Designing a minibinder against a Trichoderma protein kinase domain-containing protein

The surface this binder covers is a set of strands and neighbouring loops on a fungal-type protein kinase domain-containing protein from Trichoderma. It mixes tryptophan and leucine side chains with charged ones, and the 66-residue, two-helix binder meets it mostly with its second helix.

Target: MATTSQESRLLDRVIEAHGGLDRWNRVKSIDVIFNFSGAFLELKGYPGHHRPTITVDVEKFKSVIQGLPGTNPDNTGYFDNDRTWLEARDGSIIKEYKQTRSSFKDHVRTTQWDDLQLTYFISYAMCNYLSIPFLFIRPDFTSRELGSHTEGGENWRVLEVTYPDGFPTHTKVQKFYFDDKDFLLRRMDYVTDVAKGVAAHYCWDHKNTDGLVFPTLRRIVRRNGDDAVLNGPSGFLIDYTNVVIHDKAA

Starting binder: MSEEDKKLIKEIFFKLKSISSKIFSEAYKILSENKASEEIVIALSALKTETKVALKETKREFLEIK

Co-folded model of the target and the binder:
């Protein structure tokens, strides 16, 4: 949507606050070591605490994850669009879905996942999380500012983003809440088409790493409409313990 | 709630966050010096994450007192 005001668009401000487009365009890949746990992860068959390592190719929107692929931490999980596969330590392919998203077709919220479904879910999620807000300026994304939201003594400006069809993400239309003073991401609202969840996703502990700002602590809870269920358990907890950015060759 | 009370709450939780960080830093130092297993490091990391979340949620609850 075009603006007629003297004020810059919200999207432009949030891109600048998170490191700016020039910096983002030099990135080839990002390595993250993170803690991953939560009550919804347990419901899906993966209780306890996990410390996977993921490498995200931000341009090709692909990833490789280790330390999470389900029942054997030595396996490596690969995500490439709708294709997901697991490799054993010796490089042999253990299991593969060529159309992973359709494997969730008959799932309800309590249906447990297999290792490829786990790999797919966290892989596309991390690809998205590490690319936001820069992702929103890619072709066929559209966005509009909805207004202000007050929560926890803070005022947040709300961006609604419509994703292109077929893009690996939670759902087509998602909302993103940015602090009105520093323009950093504070909350995301979405449904998870593959997991049948309705989520409020909080972001904290923003850290500048090599010119890009990532919220390193994330809590995902259920929500009712716009209201987060904060007094319930965390559905997911994600906490980045190490972030390394690899730039494109000059 | 008054602006003075909000400022006090924010100051208290800023100090609690700082103290918590120092406690976990000391715990990691002990684990590192003793070459603790990865399982123990993961467990400490999980406790640290849960502690950080609890501080953030409790701060929010305090700021929403009428």
């Amino acid at each position: 949507m075009a603006t007629t005001s003297q004020e810059s668009r919200l999207l432009d401000r949030v891109i600048e606050a998170h490191g700016g487009l020039d910096r983002w365009n030099r990135v080839k890949s990002i390595d993250v070591i993170f803690n991953f746990s939560g009550a919804f992860l347990e419901l899906k068959g993966y209780p306890g605490h996990h410390r996977p390592t993921i490498t995200v190719d931000v341009e090709k929107f692909k990833s490789v994850i280790q330390g999470l692929p389900g029942t054997n931490p030595d396996n490596t999980g690969y995500f490439d669009n709708d294709r997901t596969w697991l490799e054993a330590r010796d490089g042999s392919i253990i299991k593969e879905y060529k159309q992973t998203r359709s494997s969730f077709k008959d799932h309800v919220r309590t249906t447990q996942w297999d290792d490829l479904q786990l790999t797919y879910f966290i892989s596309y999620a991390m690809c998205n999380y590490l690319s936001i807000p820069f992702l929103f300026i890619r072709p066929d994304f559209t966005s509009r500012e909805l207004g202000s939201h007050t929560e926890g003594g803070e005022n947040w400006r709300v961006l609604e983003v419509t994703y292109p069809d077929g893009f690996p993400t939670h759902t087509k239309v998602q909302k993103f809440y940015f602090d009105d003073k520093d323009f950093l991401l504070r909350r995301m609202d979405y449904v998870t088409d593959v997991a049948k969840g309705v989520a409020a996703h909080y972001c904290w502990d923003h850290k500048n790493t090599d010119g890009l700002v990532f919220p390193t602590l994330r809590r995902i809870v259920r929500r009712n409409g716009d209201d987060a269920v904060l007094n319930g358990p965390s559905g997911f907890l994600i906490d980045y313990t190490n972030v390394v950015i690899h730039d494109k060759a000059a | 709630m008054s602006e003075e009370d909000k400022k006090l709450i924010k100051e208290i939780f800023f100090k609690l966050k700082s103290i918590s960080s120092k406690i976990f830093s000391e715990a990691y130092k002990i684990l590192s010096e003793n070459k603790a297993s990865e399982e123990i490091v993961i467990a400490l990391s999980a406790l640290k994450t849960e502690t950080k979340v609890a501080l953030k949620e409790t701060k929010r609850e305090f700021l929403e007192i009428k």

All structures and binding effects here are computed by a prediction model, not measured. Each design is built on, and compared with, the best one so far, which I call the template. Substitutions are always in the binder.

The first design changes lysine 17 to histidine and threonine 49 to glutamine. Lys17, on the first helix, forms a salt bridge with target Asp205, while Thr49, on the second, hydrogen-bonds to target Asp239. Predicted affinity after these substitutions: reduced. The model cannot place the binder reliably, perhaps because histidine is mostly uncharged or glutamine is too long.

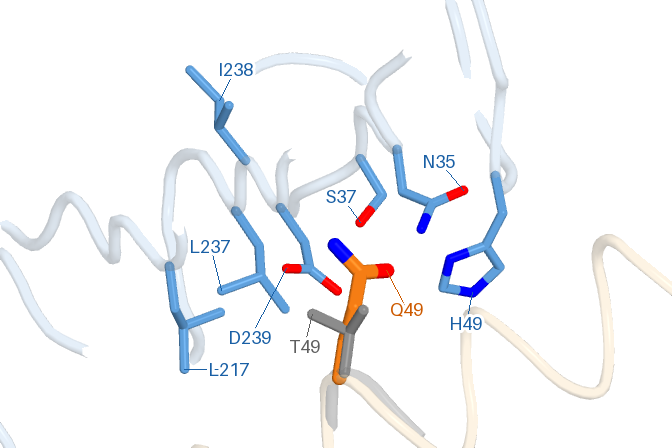
Threonine 49 to glutamine near target Asn35, Leu237 and Asp239, with the old side chain gray, the new one orange and target residues blue. The close-ups each come from a single predicted structure, whose polar contacts are dashed; the text goes by what most predictions agree on, which may be fewer bonds.

Next come lysine 52 to leucine and arginine 60 to tyrosine. These second-helix residues lie against target Leu217 and Leu230 and pair with target Asp239 and Glu151, respectively. Think of this as a predicted downgrade to binding. No dependable pose emerges, plausibly because two positive charges are removed from beside acidic partners.

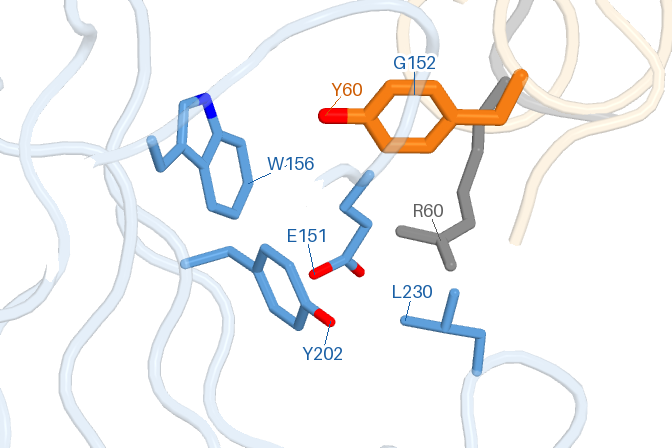
Arginine 60 to tyrosine near target Glu151 and Leu230.

Now take glutamate 57 to methionine with glutamate 64 to threonine. Glu57 rests on target Trp204 and pairs with target Arg219; Glu64, near the helix end, grazes target Gly152. Predicted call: enhances binding. Met57 gives up the salt bridge but touches both Trp204 and target Leu230, and Thr64 settles against Gly152. Binder Thr49 and Arg60 also gain contact with target Leu237 and Gly152, respectively. Methionine probably suits its nonpolar neighbours, though either substitution could contribute. This becomes the template.

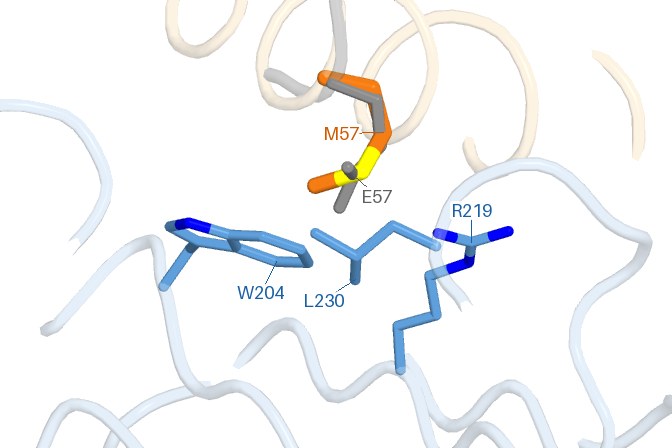
Glutamate 57 to methionine among target Trp204, Arg219 and Leu230.

The next design tries threonine 49 to lysine and valine 53 to glutamine. In the template, Thr49 hydrogen-bonds to target Asn35 and Asp239, and Val53, a turn along, sits against target Leu217 and Leu237. Modelled affinity: greatly reduced. The placement becomes uncertain, and I suspect long polar side chains fit poorly in these compact spots.

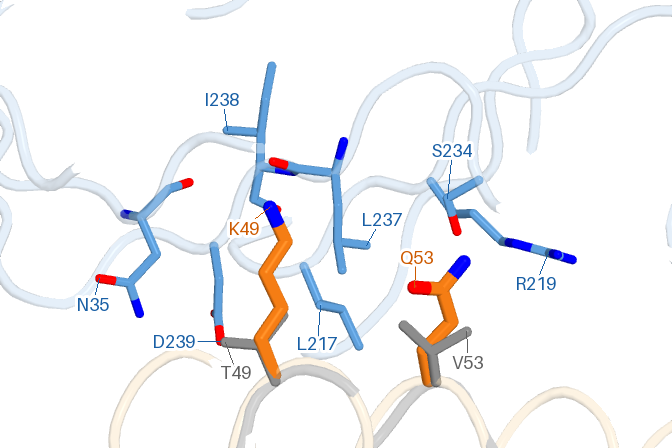
Threonine 49 to lysine and valine 53 to glutamine, overlaid on the template's pose near target Asn35, Leu217, Leu237 and Asp239.

Another pairs glutamate 38 to alanine with valine 53 to lysine. Glu38 only brushes target Arg51, whereas Val53 contacts the two target leucines. Count this as a large predicted downgrade. There is no trustworthy pose; a charge against those leucines seems the likelier cause.

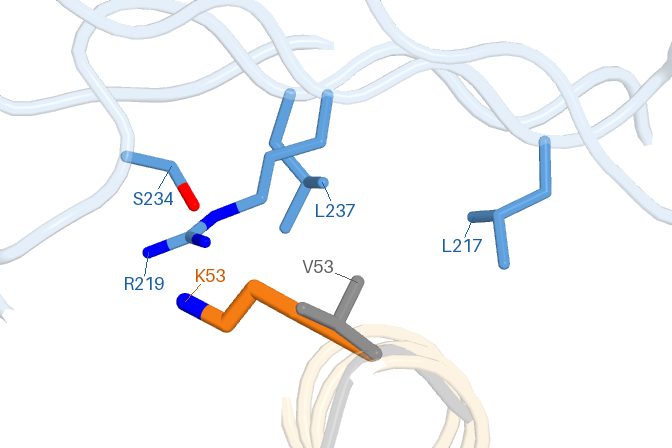
Valine 53 to lysine, overlaid on the template's pose near target Leu217, Arg219 and Leu237.

Then there are glutamate 50 to aspartate and lysine 56 to arginine. Glu50 skims target Leu237, while Lys56 lies along target Trp204 and Leu217 and pairs with target Asp205. Predicted call: reduces binding. Both new residues keep the same charges and partners, so the contacts do not explain the loss.

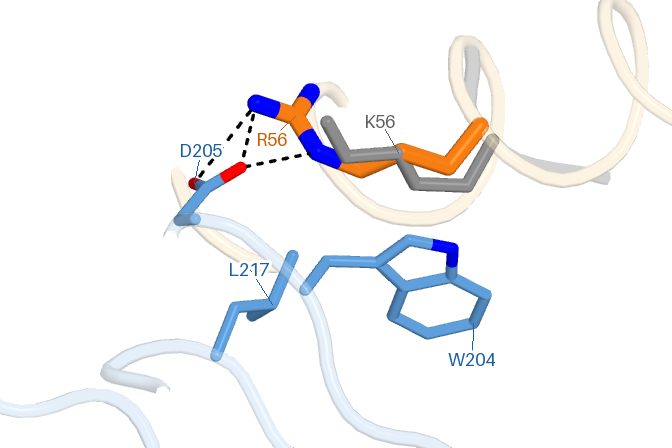
Lysine 56 to arginine beside target Trp204, Asp205 and Leu217.

The following design combines isoleucine 42 to serine with valine 53 to lysine. Ile42 leans on the target loop at His49 and Arg51, and Val53 on the leucines. Expected affinity: sharply reduced. Again the binder finds no settled position. Lys53 is common to both designs with this substitution, which implicates it, although shrinking Ile42 may also cost contact.

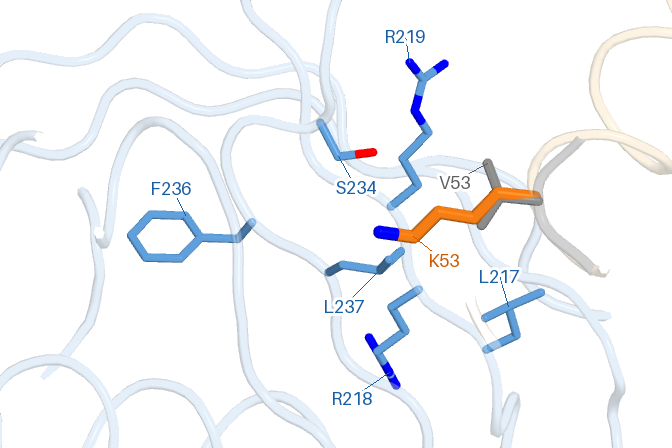
Valine 53 to lysine, superimposed on the template's pose near target Leu217, Arg219 and Leu237.

Consider valine 53 to leucine with methionine 57 to glutamate. Val53 touches target Leu217 and Leu237, and Met57 touches target Trp204 and Leu230. Think of this pair as a downgrade to modelled binding. Leu53 keeps Leu237 but trades Leu217 for Trp204 and target Arg219. Glu57 regains its salt bridge to Arg219 and loses both of methionine's contacts. The bridge apparently does not make up for the altered packing.

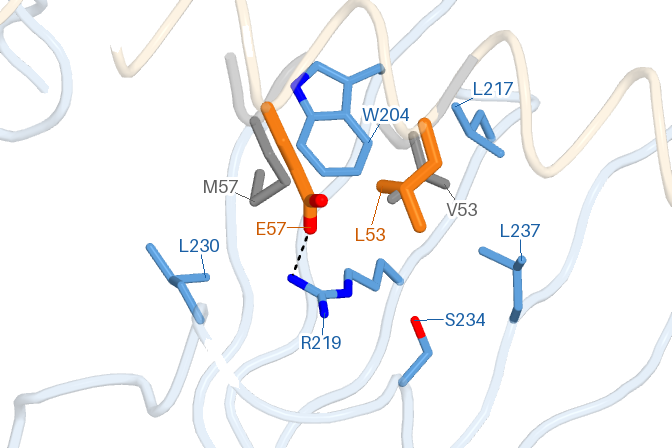
Valine 53 to leucine and methionine 57 to glutamate near target Trp204, Leu217, Arg219 and Leu230.

Next are threonine 49 to aspartate and leucine 63 to methionine. Thr49 hydrogen-bonds to target Asn35 and Asp239; Leu63 hardly reaches target Gly152. The prediction: weaker binding. Asp49 keeps the bond to Asn35 but loses the one to Asp239, whose negative charge now sits close to its own. Met63 stays marginal, so repulsion is the likely explanation.

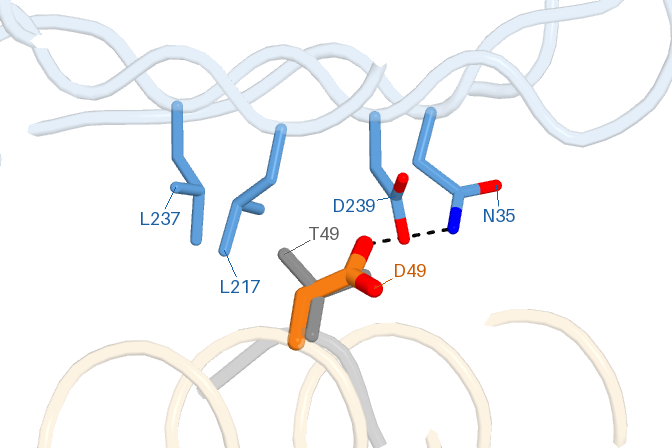
Threonine 49 to aspartate near target Asn35, Leu237 and Asp239.

Now try lysine 17 to glutamine and threonine 64 to tyrosine. Lys17 pairs with target Asp205, and Thr64 rests on target Gly152. Predicted affinity: essentially unchanged, so the template stays. Gln17 has no lasting target contact, while Tyr64 hydrogen-bonds to the Gly152 backbone and also touches target Gly153. These effects may cancel, or both may be small.

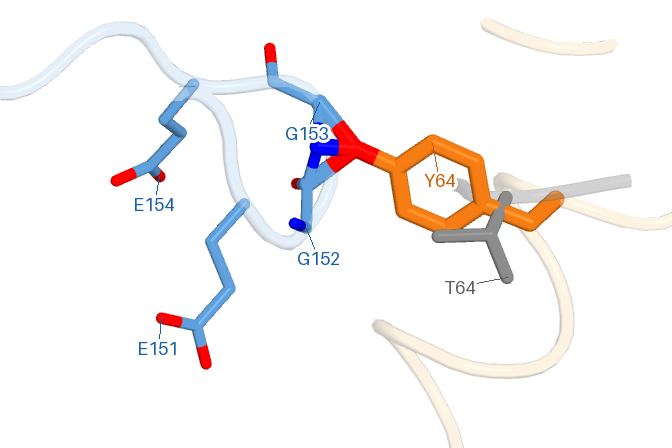
Threonine 64 to tyrosine beside target Gly152 and Gly153.

Another design makes methionine 57 to asparagine and threonine 64 to phenylalanine. Met57 spans target Trp204 and Leu230, with Thr64 against target Gly152. Treat this as a major predicted downgrade. The model gives no reliable pose. Since the similar tyrosine was accommodated at 64, the short, polar Asn57 is the stronger suspect.

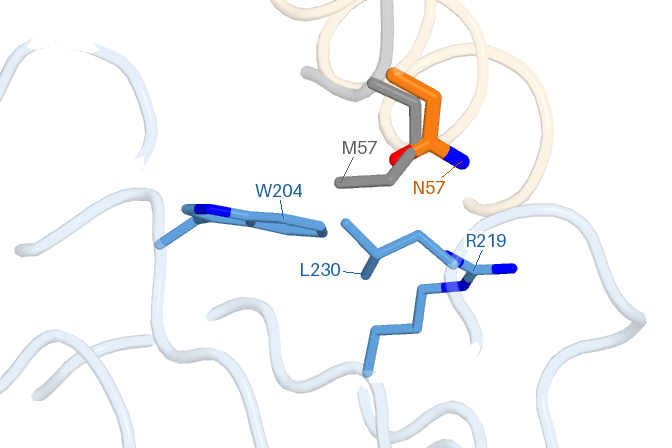
Methionine 57 to asparagine near target Trp204, Arg219 and Leu230.

Then come lysine 17 to serine and lysine 56 to proline. Both lysines pair with target Asp205, and Lys56 also lies on target Trp204 and Leu217. Computed call: strongly reduces binding. No convincing complex results. Both charges facing Asp205 are gone, and proline probably distorts the main binding helix.

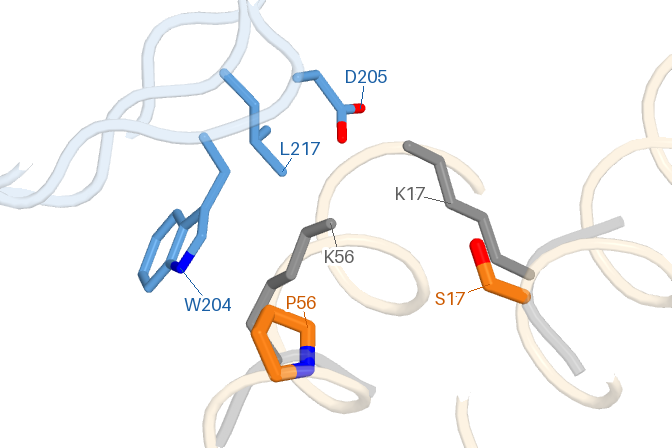
Lysine 56 to proline and lysine 17 to serine, with target Trp204, Asp205 and Leu217.

Take alanine 46 to glycine with threonine 64 to glutamate. Ala46 sits against target His49, and Thr64 against target Gly152. Predicted affinity: greatly improved. Gly46 only grazes target Asn35 and His49, but binder Ile42 gains contact with target His50, and the backbone of binder Ser45 hydrogen-bonds to Asn35. Glu64, the starting residue restored, now hydrogen-bonds to the Gly152 backbone. Removing the alanine methyl may let the helix settle closer, though neither substitution is tested alone. Both carry forward into the new template.

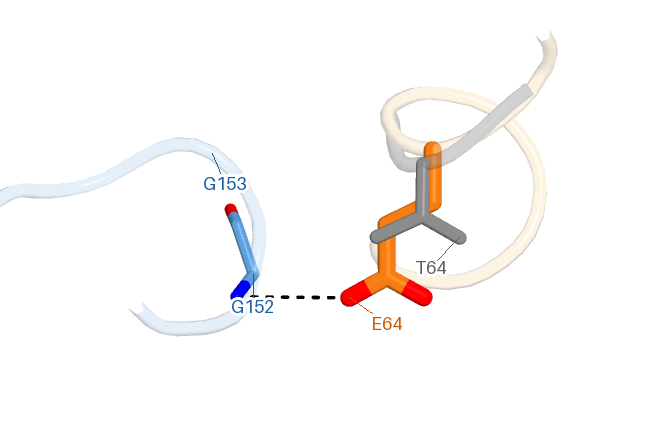
Threonine 64 to glutamate beside target Gly152 and Gly153.

Next up are lysine 10 to arginine, in the first helix, and lysine 35 to glycine, in the binder's loop. Neither lysine holds a steady target contact. Think of these as neutral for predicted binding. The replacements also stay clear of the target, which probably explains it, and the template stands.

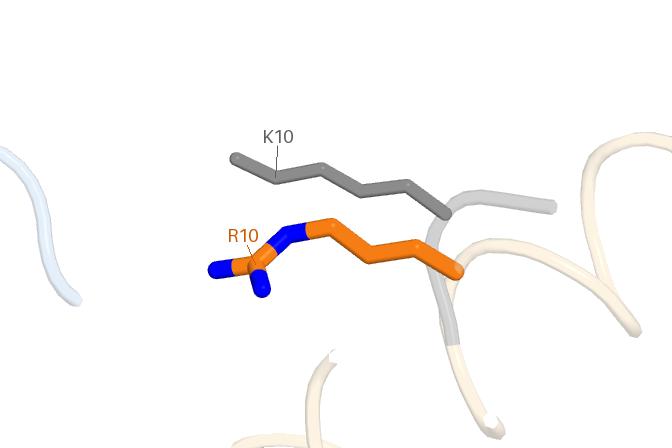
Lysine 10 to arginine, with no target residue close enough to draw.

Now consider lysine 48 to glycine and phenylalanine 62 to methionine, both second-helix positions without persistent target contact. Predicted call: does essentially nothing to binding. Neither new residue engages the target, presumably the reason, and neither is kept.

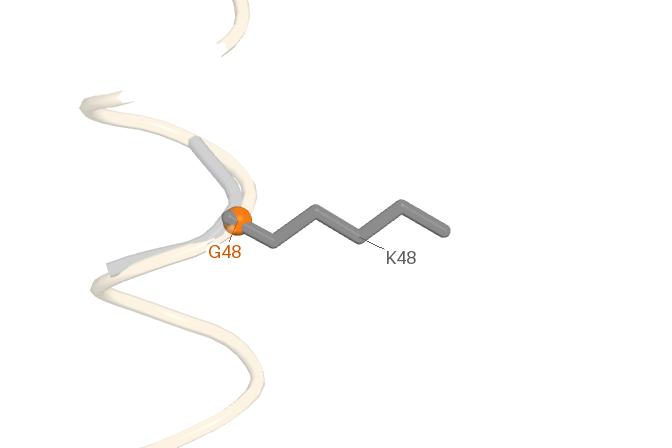
Lysine 48 to glycine, with no target residue within drawing range.

The best design overall is the template carrying Gly46 and Met57, its only differences from the start. It has a confidently modelled interface and is predicted to bind far better than the starting binder.

Final binder: MSEEDKKLIKEIFFKLKSISSKIFSEAYKILSENKASEEIVIALSGLKTETKVALKMTKREFLEIK

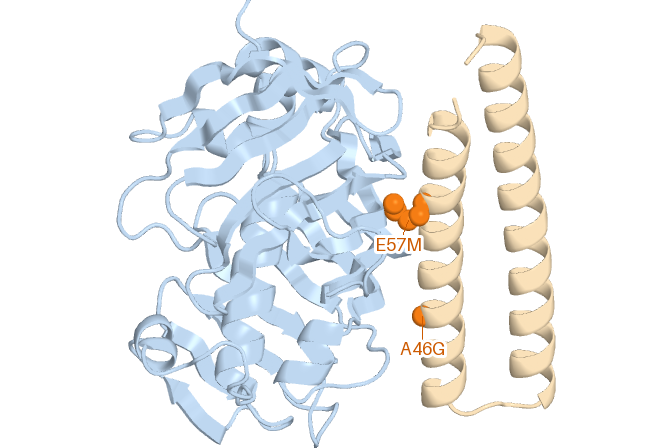
The whole final complex, with the target pale blue, the binder pale orange and side chains that differ from the start as orange spheres.

So what does this target want? Bearing in mind that substitutions came in pairs, the predictions favor a helix with a nonpolar centre: compact Val53 against target Leu217, and flexible Met57 across target Trp204 and Leu230. Binder position 49 suits a small, neutral hydrogen-bonding residue, threonine, for target Asn35 and Asp239. Around these, the favored design keeps Lys52, Lys56 and Arg60 facing target Asp239, Asp205 and Glu151, while the Lys17 salt bridge looks more negotiable. At one end it has Ile42 on the target's histidine loop with minimal bulk at 46; at the other, Glu64 bonds to the target Gly152 backbone.

The predictions argue against polar or charged side chains at binder positions 53 and 57, acidic or long ones at 49, proline within the binding helix, and stripping away the positive charges that face the target's acids.